Side-chain replacements in an antibody Fv against a Kribbella formyl transferase domain protein

A protein surface that mixes charged side chains with small nonpolar ones poses a chemical problem: a binder must cover the nonpolar parts while compensating the polar groups it takes out of water. Here that surface belongs to the formyl transferase C-terminal domain-containing protein of Kribbella pittospori. All structures are computed, and each binding outcome is a prediction drawn from the modelled interface, not a measurement.

Target sequence: MLSECLDEAVPRLVAGEAGEDQDPARASEAPFFTEEEKLLDLAVPAAEIRRKAAALNVTSPQAQVRVGDTTHVISRTDPADGGSGGAPGTVLAEHDDGWTIQTADHPLRFTRG

Starting Fv: VH: QVQLVQSGAEVKKPGSSVKVSCKASGGTSRTFAISWVRQAPGQGLEWMGWILARVDETNYAQKFQGRVIITADESSNTAYMELNSLKSEDTAVYYCAKLVLLRVKGVPFHFTFLLYIWGQGTMVTVSS VL: DIVLTQTPLSLPVSLGDQASISCRSSQSLLHSNGNTLLHWYLQKPGQSPKLLIYKVSNRASGVPDRFSGSGSGTDFTLKISRVEAEDLGVYFCSQSTHDFPNTFGAGTKLELK

Folding the sequences together gives this model.
Amino acid sequence: MLSECLDEAVPRLVAGEAGEDQDPARASEAPFFTEEEKLLDLAVPAAEIRRKAAALNVTSPQAQVRVGDTTHVISRTDPADGGSGGAPGTVLAEHDDGWTIQTADHPLRFTRG
Amino acid sequence: QVQLVQSGAEVKKPGSSVKVSCKASGGTSRTFAISWVRQAPGQGLEWMGWILARVDETNYAQKFQGRVIITADESSNTAYMELNSLKSEDTAVYYCAKLVLLRVKGVPFHFTFLLYIWGQGTMVTVSS
Amino acid sequence: DIVLTQTPLSLPVSLGDQASISCRSSQSLLHSNGNTLLHWYLQKPGQSPKLLIYKVSNRASGVPDRFSGSGSGTDFTLKISRVEAEDLGVYFCSQSTHDFPNTFGAGTKLELK
């Protein structure tokens, strides 16, 4: 049953660090992330974005957000005030140290890494 | 394997502070992510906060915001939890636990944090 | 916030009995990527909690096969096919699908009659 979630291609050994379940006893102390994994999807709830950013940043700032045509490394996310301000990805404010960006439900403040 | 060893039991007066240490030993850790969880006598587990020591990022449960300070000293592989303005309801066993980053299948959810290795606990008693 | 409700809160047993412990979530724990991040911990008397089951049904390293987890959505069950003295203690469910980083149930005390 769980095997059907593992139907990714032949490079499962390489992709195992990216797409396989791990036994907690064997969990990597220095995880490796693919470039696709580093780019935050803003079309999900803010809580999920915050959790994924924390996971990506467990050893060093690696989480990324796209603003316009440019991808930026971010070091932290924080809740932001305000209601829904448009489609996910809409930049609601630019700050000296980052941006406030709309997600699927609430805005988040992203701090530049 | 990695072990978490906590500082010894404490007896405190209301209004004072306590600082509990949690030292990682018995291996090399490339991540240093520690969560603090407490358990009042006869009660369940209550998450207090966590630290990603490599990036000095903390997150606190709302109940403890303003009273708890979580820090780490990377040179000694030690995390600390300080709880201020102690009250009798803060009497509890305080645990540190190592957050492991568990790889799970699928997109967009490739990783989750899991509390896997726990310290032995530190009893803090707050009484007049 | 996600609330995990465990039943019963106290479960008296005789050694050799089958035991069944329920955990119900206030919201579905099925993530859109197909994962359900519901875990079980055992805290033996005088000890710290230990991971028993992760992702609903996966036994942690060293956990005997008499322990099994099942469930989906909002309803989850931990079963012990034949209770031994070393199984006595408090069982907690926990979830990491929604909350940052976890939510715990109140616990179920498995104790001798």

The prefixes H: and L: mark the binder's heavy and light chains, and target residues have no prefix. Numbering is sequential along each chain.

The first design replaces V with T at position H:55 in CDR-H2, and predicted binding is improved. Valine lies against S60, whereas threonine meets S75. H:E57 gains a salt bridge to R50 and H:R54 a hydrogen bond to the T59 backbone, while CDR-H1 loses contacts with E29 and A30. A hydroxyl on a side chain of similar size may suit these polar surroundings. H:T55 is carried forward.

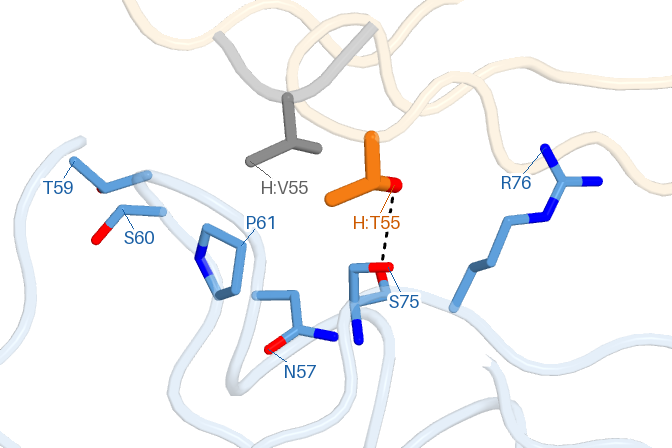
V to T at position H:55 near S60, S75 and R76, with the old side chain gray, the new one orange and target residues blue. Dashes in these pictures mark polar contacts in a single prediction; the discussion ignores those that don't recur across predictions.

With E to F at position H:57, predicted binding is greatly reduced. Glutamate forms a salt bridge with R50, rests against R76 and hydrogen-bonds to T77. The variant cannot be placed reliably, but losing a carboxylate between two arginines is a plausible cause.

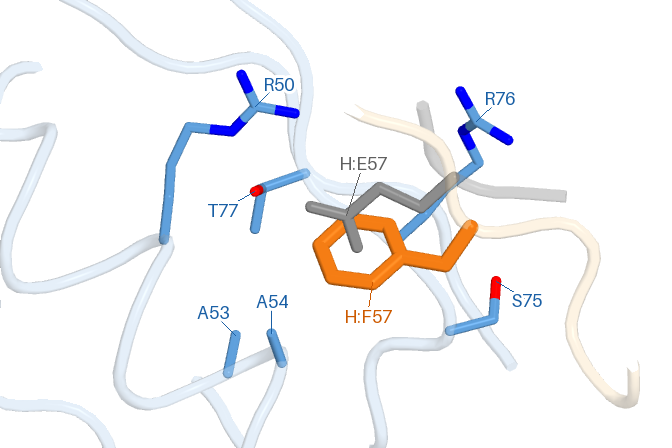
E to F at position H:57, with R50, R76 and T77.

Changing F to M at position H:111 in CDR-H3 reduces predicted binding. Phenylalanine contacts F33, and methionine reaches P31 and A55 as well. The wider reach apparently does not make up for losing a rigid ring against an aromatic partner.

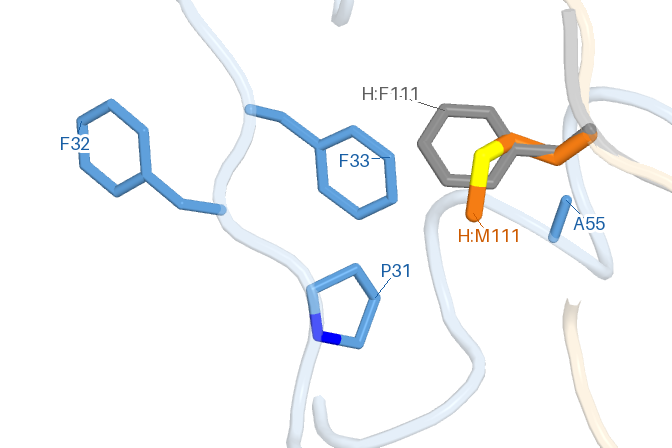
F to M at position H:111, with P31, F33 and A55.

For R to F at position H:54, predicted binding is reduced. Arginine lies along T59 and hydrogen-bonds to its backbone, whereas phenylalanine settles on S60 and P61. The ring cannot supply that hydrogen bond, which may explain the cost.

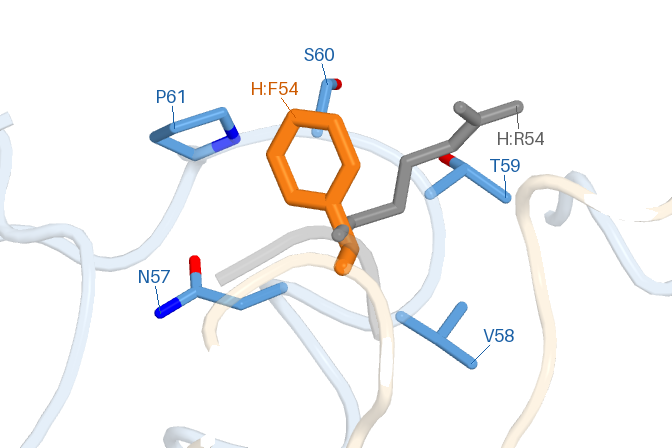
R to F at position H:54, with T59, S60 and P61.

Replacing K with S at position H:105 leaves predicted binding essentially unchanged. Lysine touches G19 and bonds through its backbone to D21, while serine makes no lasting contact. The old contacts may matter little, or a new hydrogen bond from L:Y54 to the Q22 backbone may offset them. Lysine is retained.

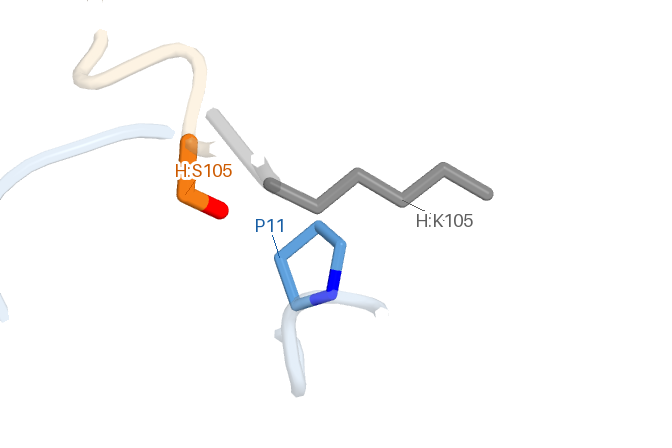
K to S at position H:105, with P11 and the old binder superimposed on the new pose.

After D to N at position H:56, predicted binding is about the same. Both residues hydrogen-bond to R76 through their backbone, so the side-chain charge seems dispensable. The replacement is not kept.

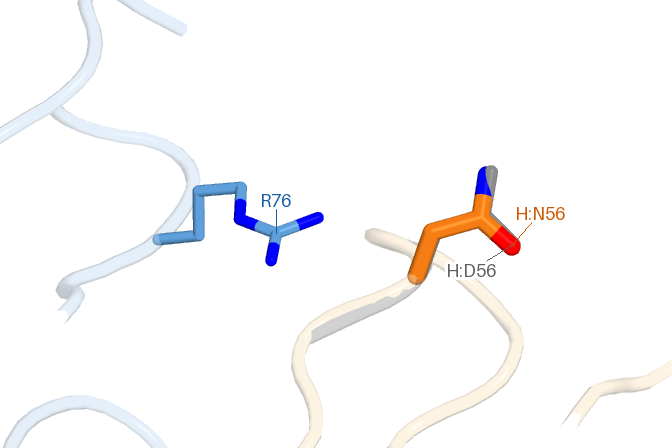
D to N at position H:56, with R76.

The design with N to T at position H:59 shows reduced predicted binding. Asparagine only grazes R50, and threonine hydrogen-bonds to it. However, H:L52 loses its contact with N57 and H:D56 its backbone bond to R76. The branched side chain may unsettle the loop by more than the new bond repays.

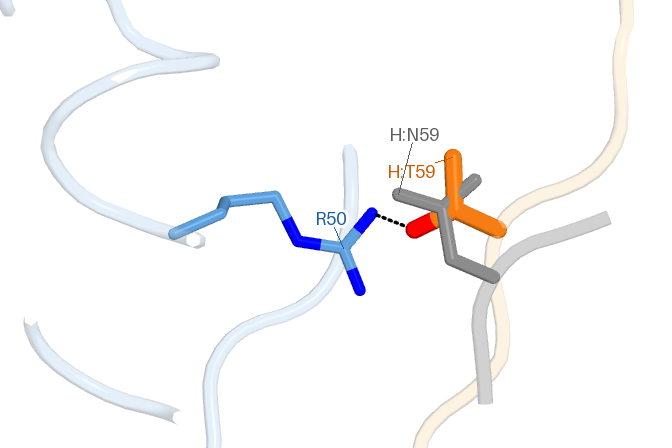
N to T at position H:59, with R50.

When L is changed to S at position H:52, predicted binding is greatly reduced. Leucine covers A54, N57 and V58, and the serine variant has no dependable modelled placement. Serine is probably too small and polar for this largely nonpolar patch.

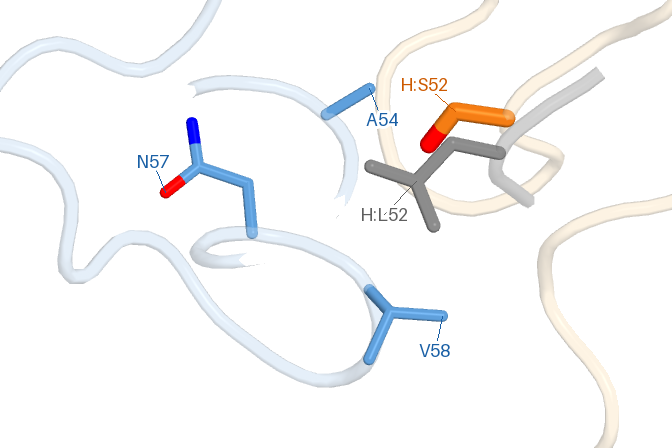
L to S at position H:52, with A54, N57 and V58.

L to H at position H:102 makes little difference to predicted binding. Leucine contacts Q22 and P24, whereas histidine contacts D21 and Q22 and hydrogen-bonds to the Q22 backbone. The exchange of nonpolar for polar contact appears roughly even, and leucine stays.

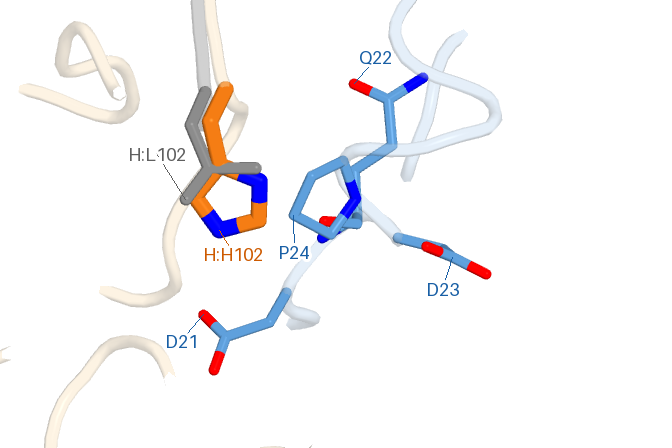
L to H at position H:102, with D21, Q22 and P24.

Changing T to D at position H:55 greatly reduces predicted binding. Threonine sits against S75, but the aspartate complex is too uncertain for contacts to be assigned. Since both valine and threonine fare better, the position seems to prefer a neutral, beta-branched side chain, even with R76 nearby.

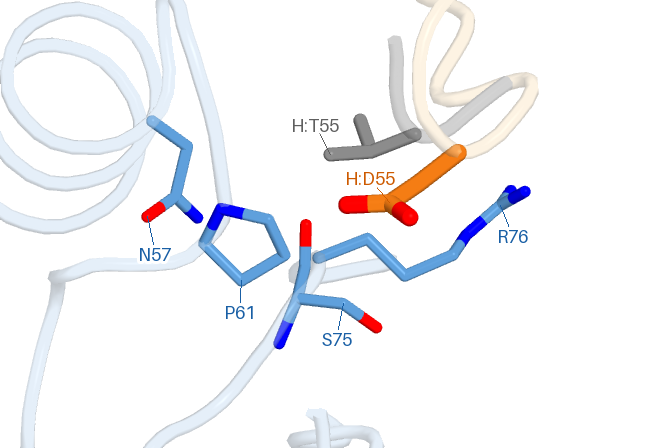
T to D at position H:55, with S75, R76 and the variant superimposed on the earlier design's pose.

With T to E at position H:58, predicted binding is effectively unchanged. The backbone hydrogen bond to R50 persists and glutamate adds a salt bridge to R76, while H:F109 loses contact with E37. The cost of desolvating the charges may cancel the benefit of pairing them. Threonine is retained.

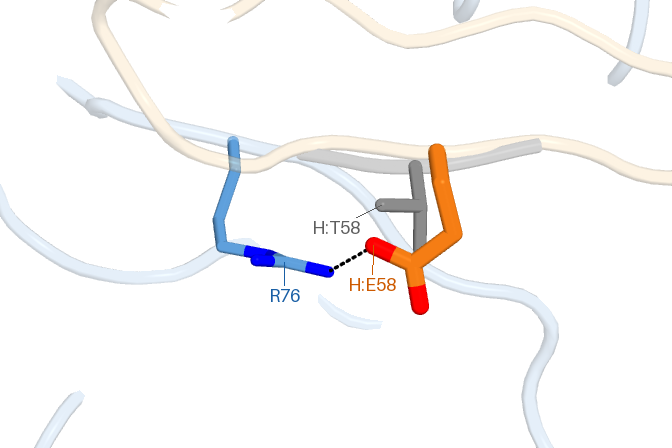
T to E at position H:58, with R76.

For E to Y at position H:57, predicted binding is greatly reduced. No reliable arrangement emerges to replace glutamate's contacts with R50, R76 and T77. Tyrosine fares like phenylalanine despite its hydroxyl, suggesting a need for negative charge, a lack of room for a ring, or both.

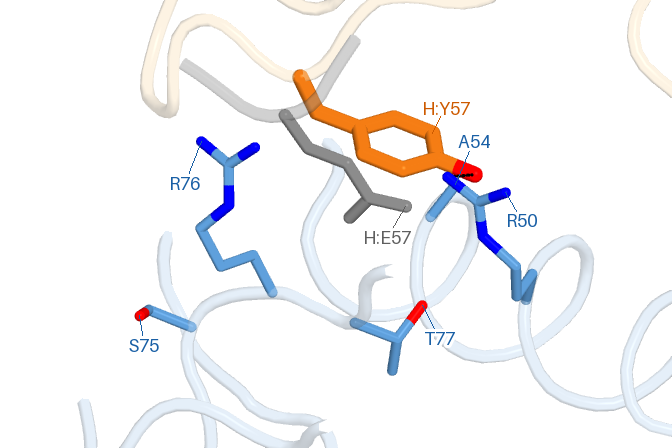
E to Y at position H:57, with R50, R76 and T77.

Replacing N with L at position H:59 greatly reduces predicted binding. Both residues only brush R50, so the contacts do not explain the result. Together with the threonine variant, it suggests that asparagine's shape or amide matters here.

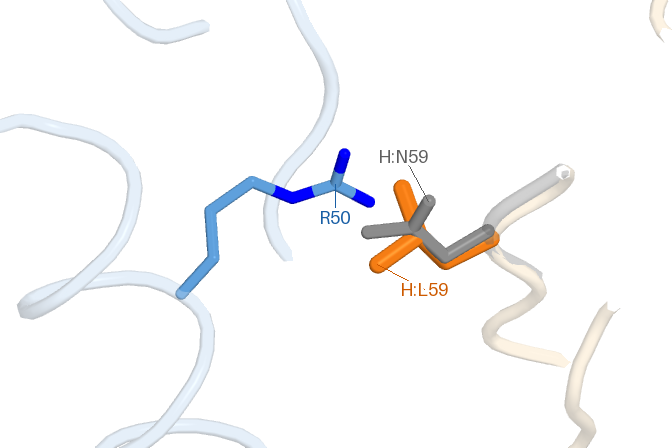
N to L at position H:59, with R50.

H to D at position L:31 in CDR-L1 improves predicted binding. Histidine has marginal contact with E48. Aspartate forms a salt bridge with R51, which presumably outweighs its closeness to the like-charged E48. The pose also shifts, bringing H:P108 onto E37, H:H110 onto K52 and H:F113 onto V58, while H:L52 leaves V58 and H:R103 leaves Q22, so the gain may not be purely local. L:D31 joins H:T55 in the best design so far.

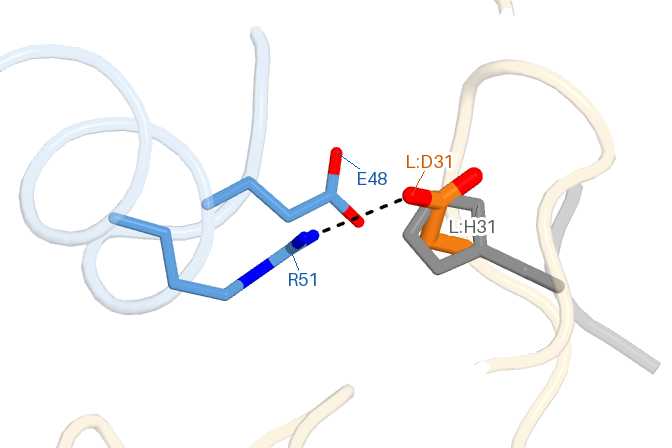
H to D at position L:31, with E48 and R51.

After R to K at position H:103, predicted binding is improved. Arginine has no persistent contact at this stage, and lysine only skims V14. The binder shifts again, and H:T112 now lies against R51 and hydrogen-bonds to it. Because the charge is conserved, the benefit is probably indirect, through the seating of CDR-H3. H:K103 is carried forward.

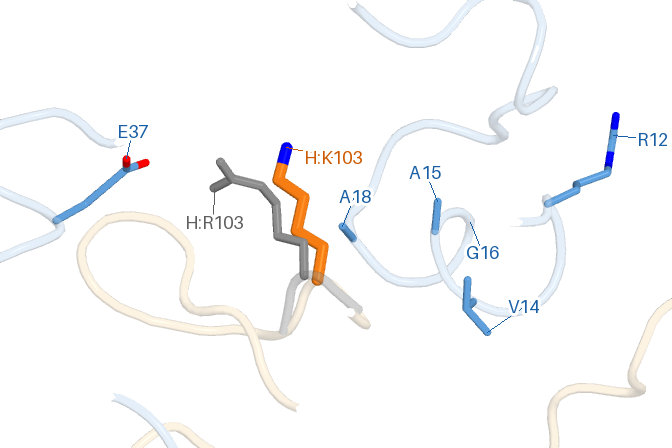
R to K at position H:103, with V14, A18 and E37.

F to Y at position H:113 leaves predicted binding about the same as in the best design so far. Either ring covers A54, A55 and V58, and tyrosine adds a hydrogen bond to the A54 backbone as the pose shifts. The ring seems to do the useful work, and phenylalanine stays.

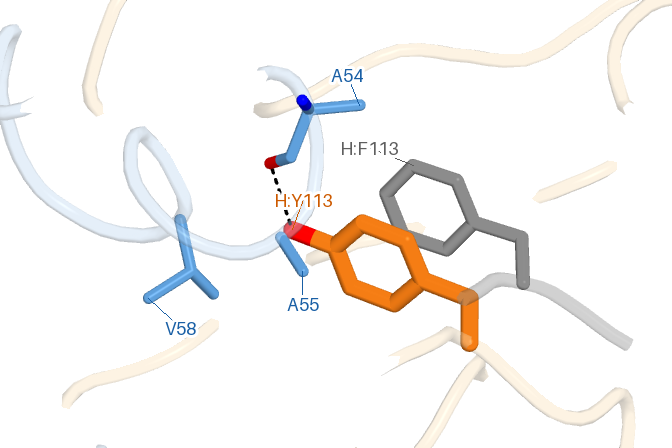
F to Y at position H:113, with A54, A55 and V58.

With H to L at position H:110, predicted binding is reduced. Histidine rests against K52 and hydrogen-bonds to it, whereas leucine scarcely reaches it. The pose moves, and H:T112 loses its hydrogen bond to R51. New CDR-H3 contacts with Q22 and P24 apparently do not compensate for these polar losses.

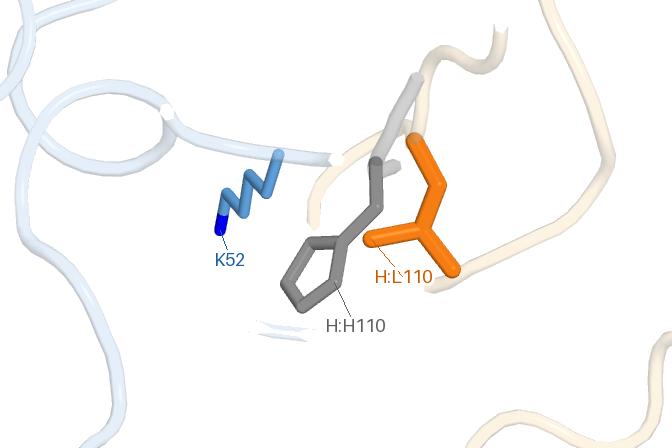
H to L at position H:110, with K52.

The best design overall combines V to T at position H:55, H to D at position L:31 and R to K at position H:103. Its predicted binding is greatly improved over the start, and its interface is modelled with confidence.

Final Fv: VH: QVQLVQSGAEVKKPGSSVKVSCKASGGTSRTFAISWVRQAPGQGLEWMGWILARTDETNYAQKFQGRVIITADESSNTAYMELNSLKSEDTAVYYCAKLVLLKVKGVPFHFTFLLYIWGQGTMVTVSS VL: DIVLTQTPLSLPVSLGDQASISCRSSQSLLDSNGNTLLHWYLQKPGQSPKLLIYKVSNRASGVPDRFSGSGSGTDFTLKISRVEAEDLGVYFCSQSTHDFPNTFGAGTKLELK

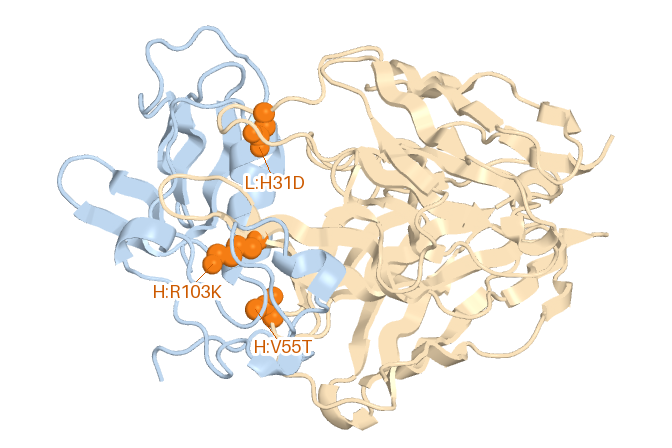
The final complex, with the target pale blue, the binder pale orange and side chains that differ from the start as orange spheres.

Against this target, the predictions favor acidic or hydrogen-bonding partners for the basic residues. In the final model, L:D31 and H:T112 engage R51, H:H110 bonds to K52, H:N59 bonds to R50 and H:E57 lies against R76. They also favor aromatic cover for the nonpolar surface, with phenylalanine at H:111 on F33 and phenylalanine or tyrosine at H:113 on A54, A55 and V58. CDR-H2 does best with arginine at H:54 beside T59, a small neutral threonine at H:55, which ends up against S60, and leucine at H:52, although that preference comes from an earlier pose. Lysine is preferred to arginine at H:103.

The predictions disfavor aromatic rings at H:54 or H:57, aspartate at H:55, serine at H:52, threonine or leucine at H:59, leucine at H:110 and methionine at H:111. An added hydrogen bond or salt bridge is not enough by itself: the favored replacements all come with new contacts elsewhere in the interface.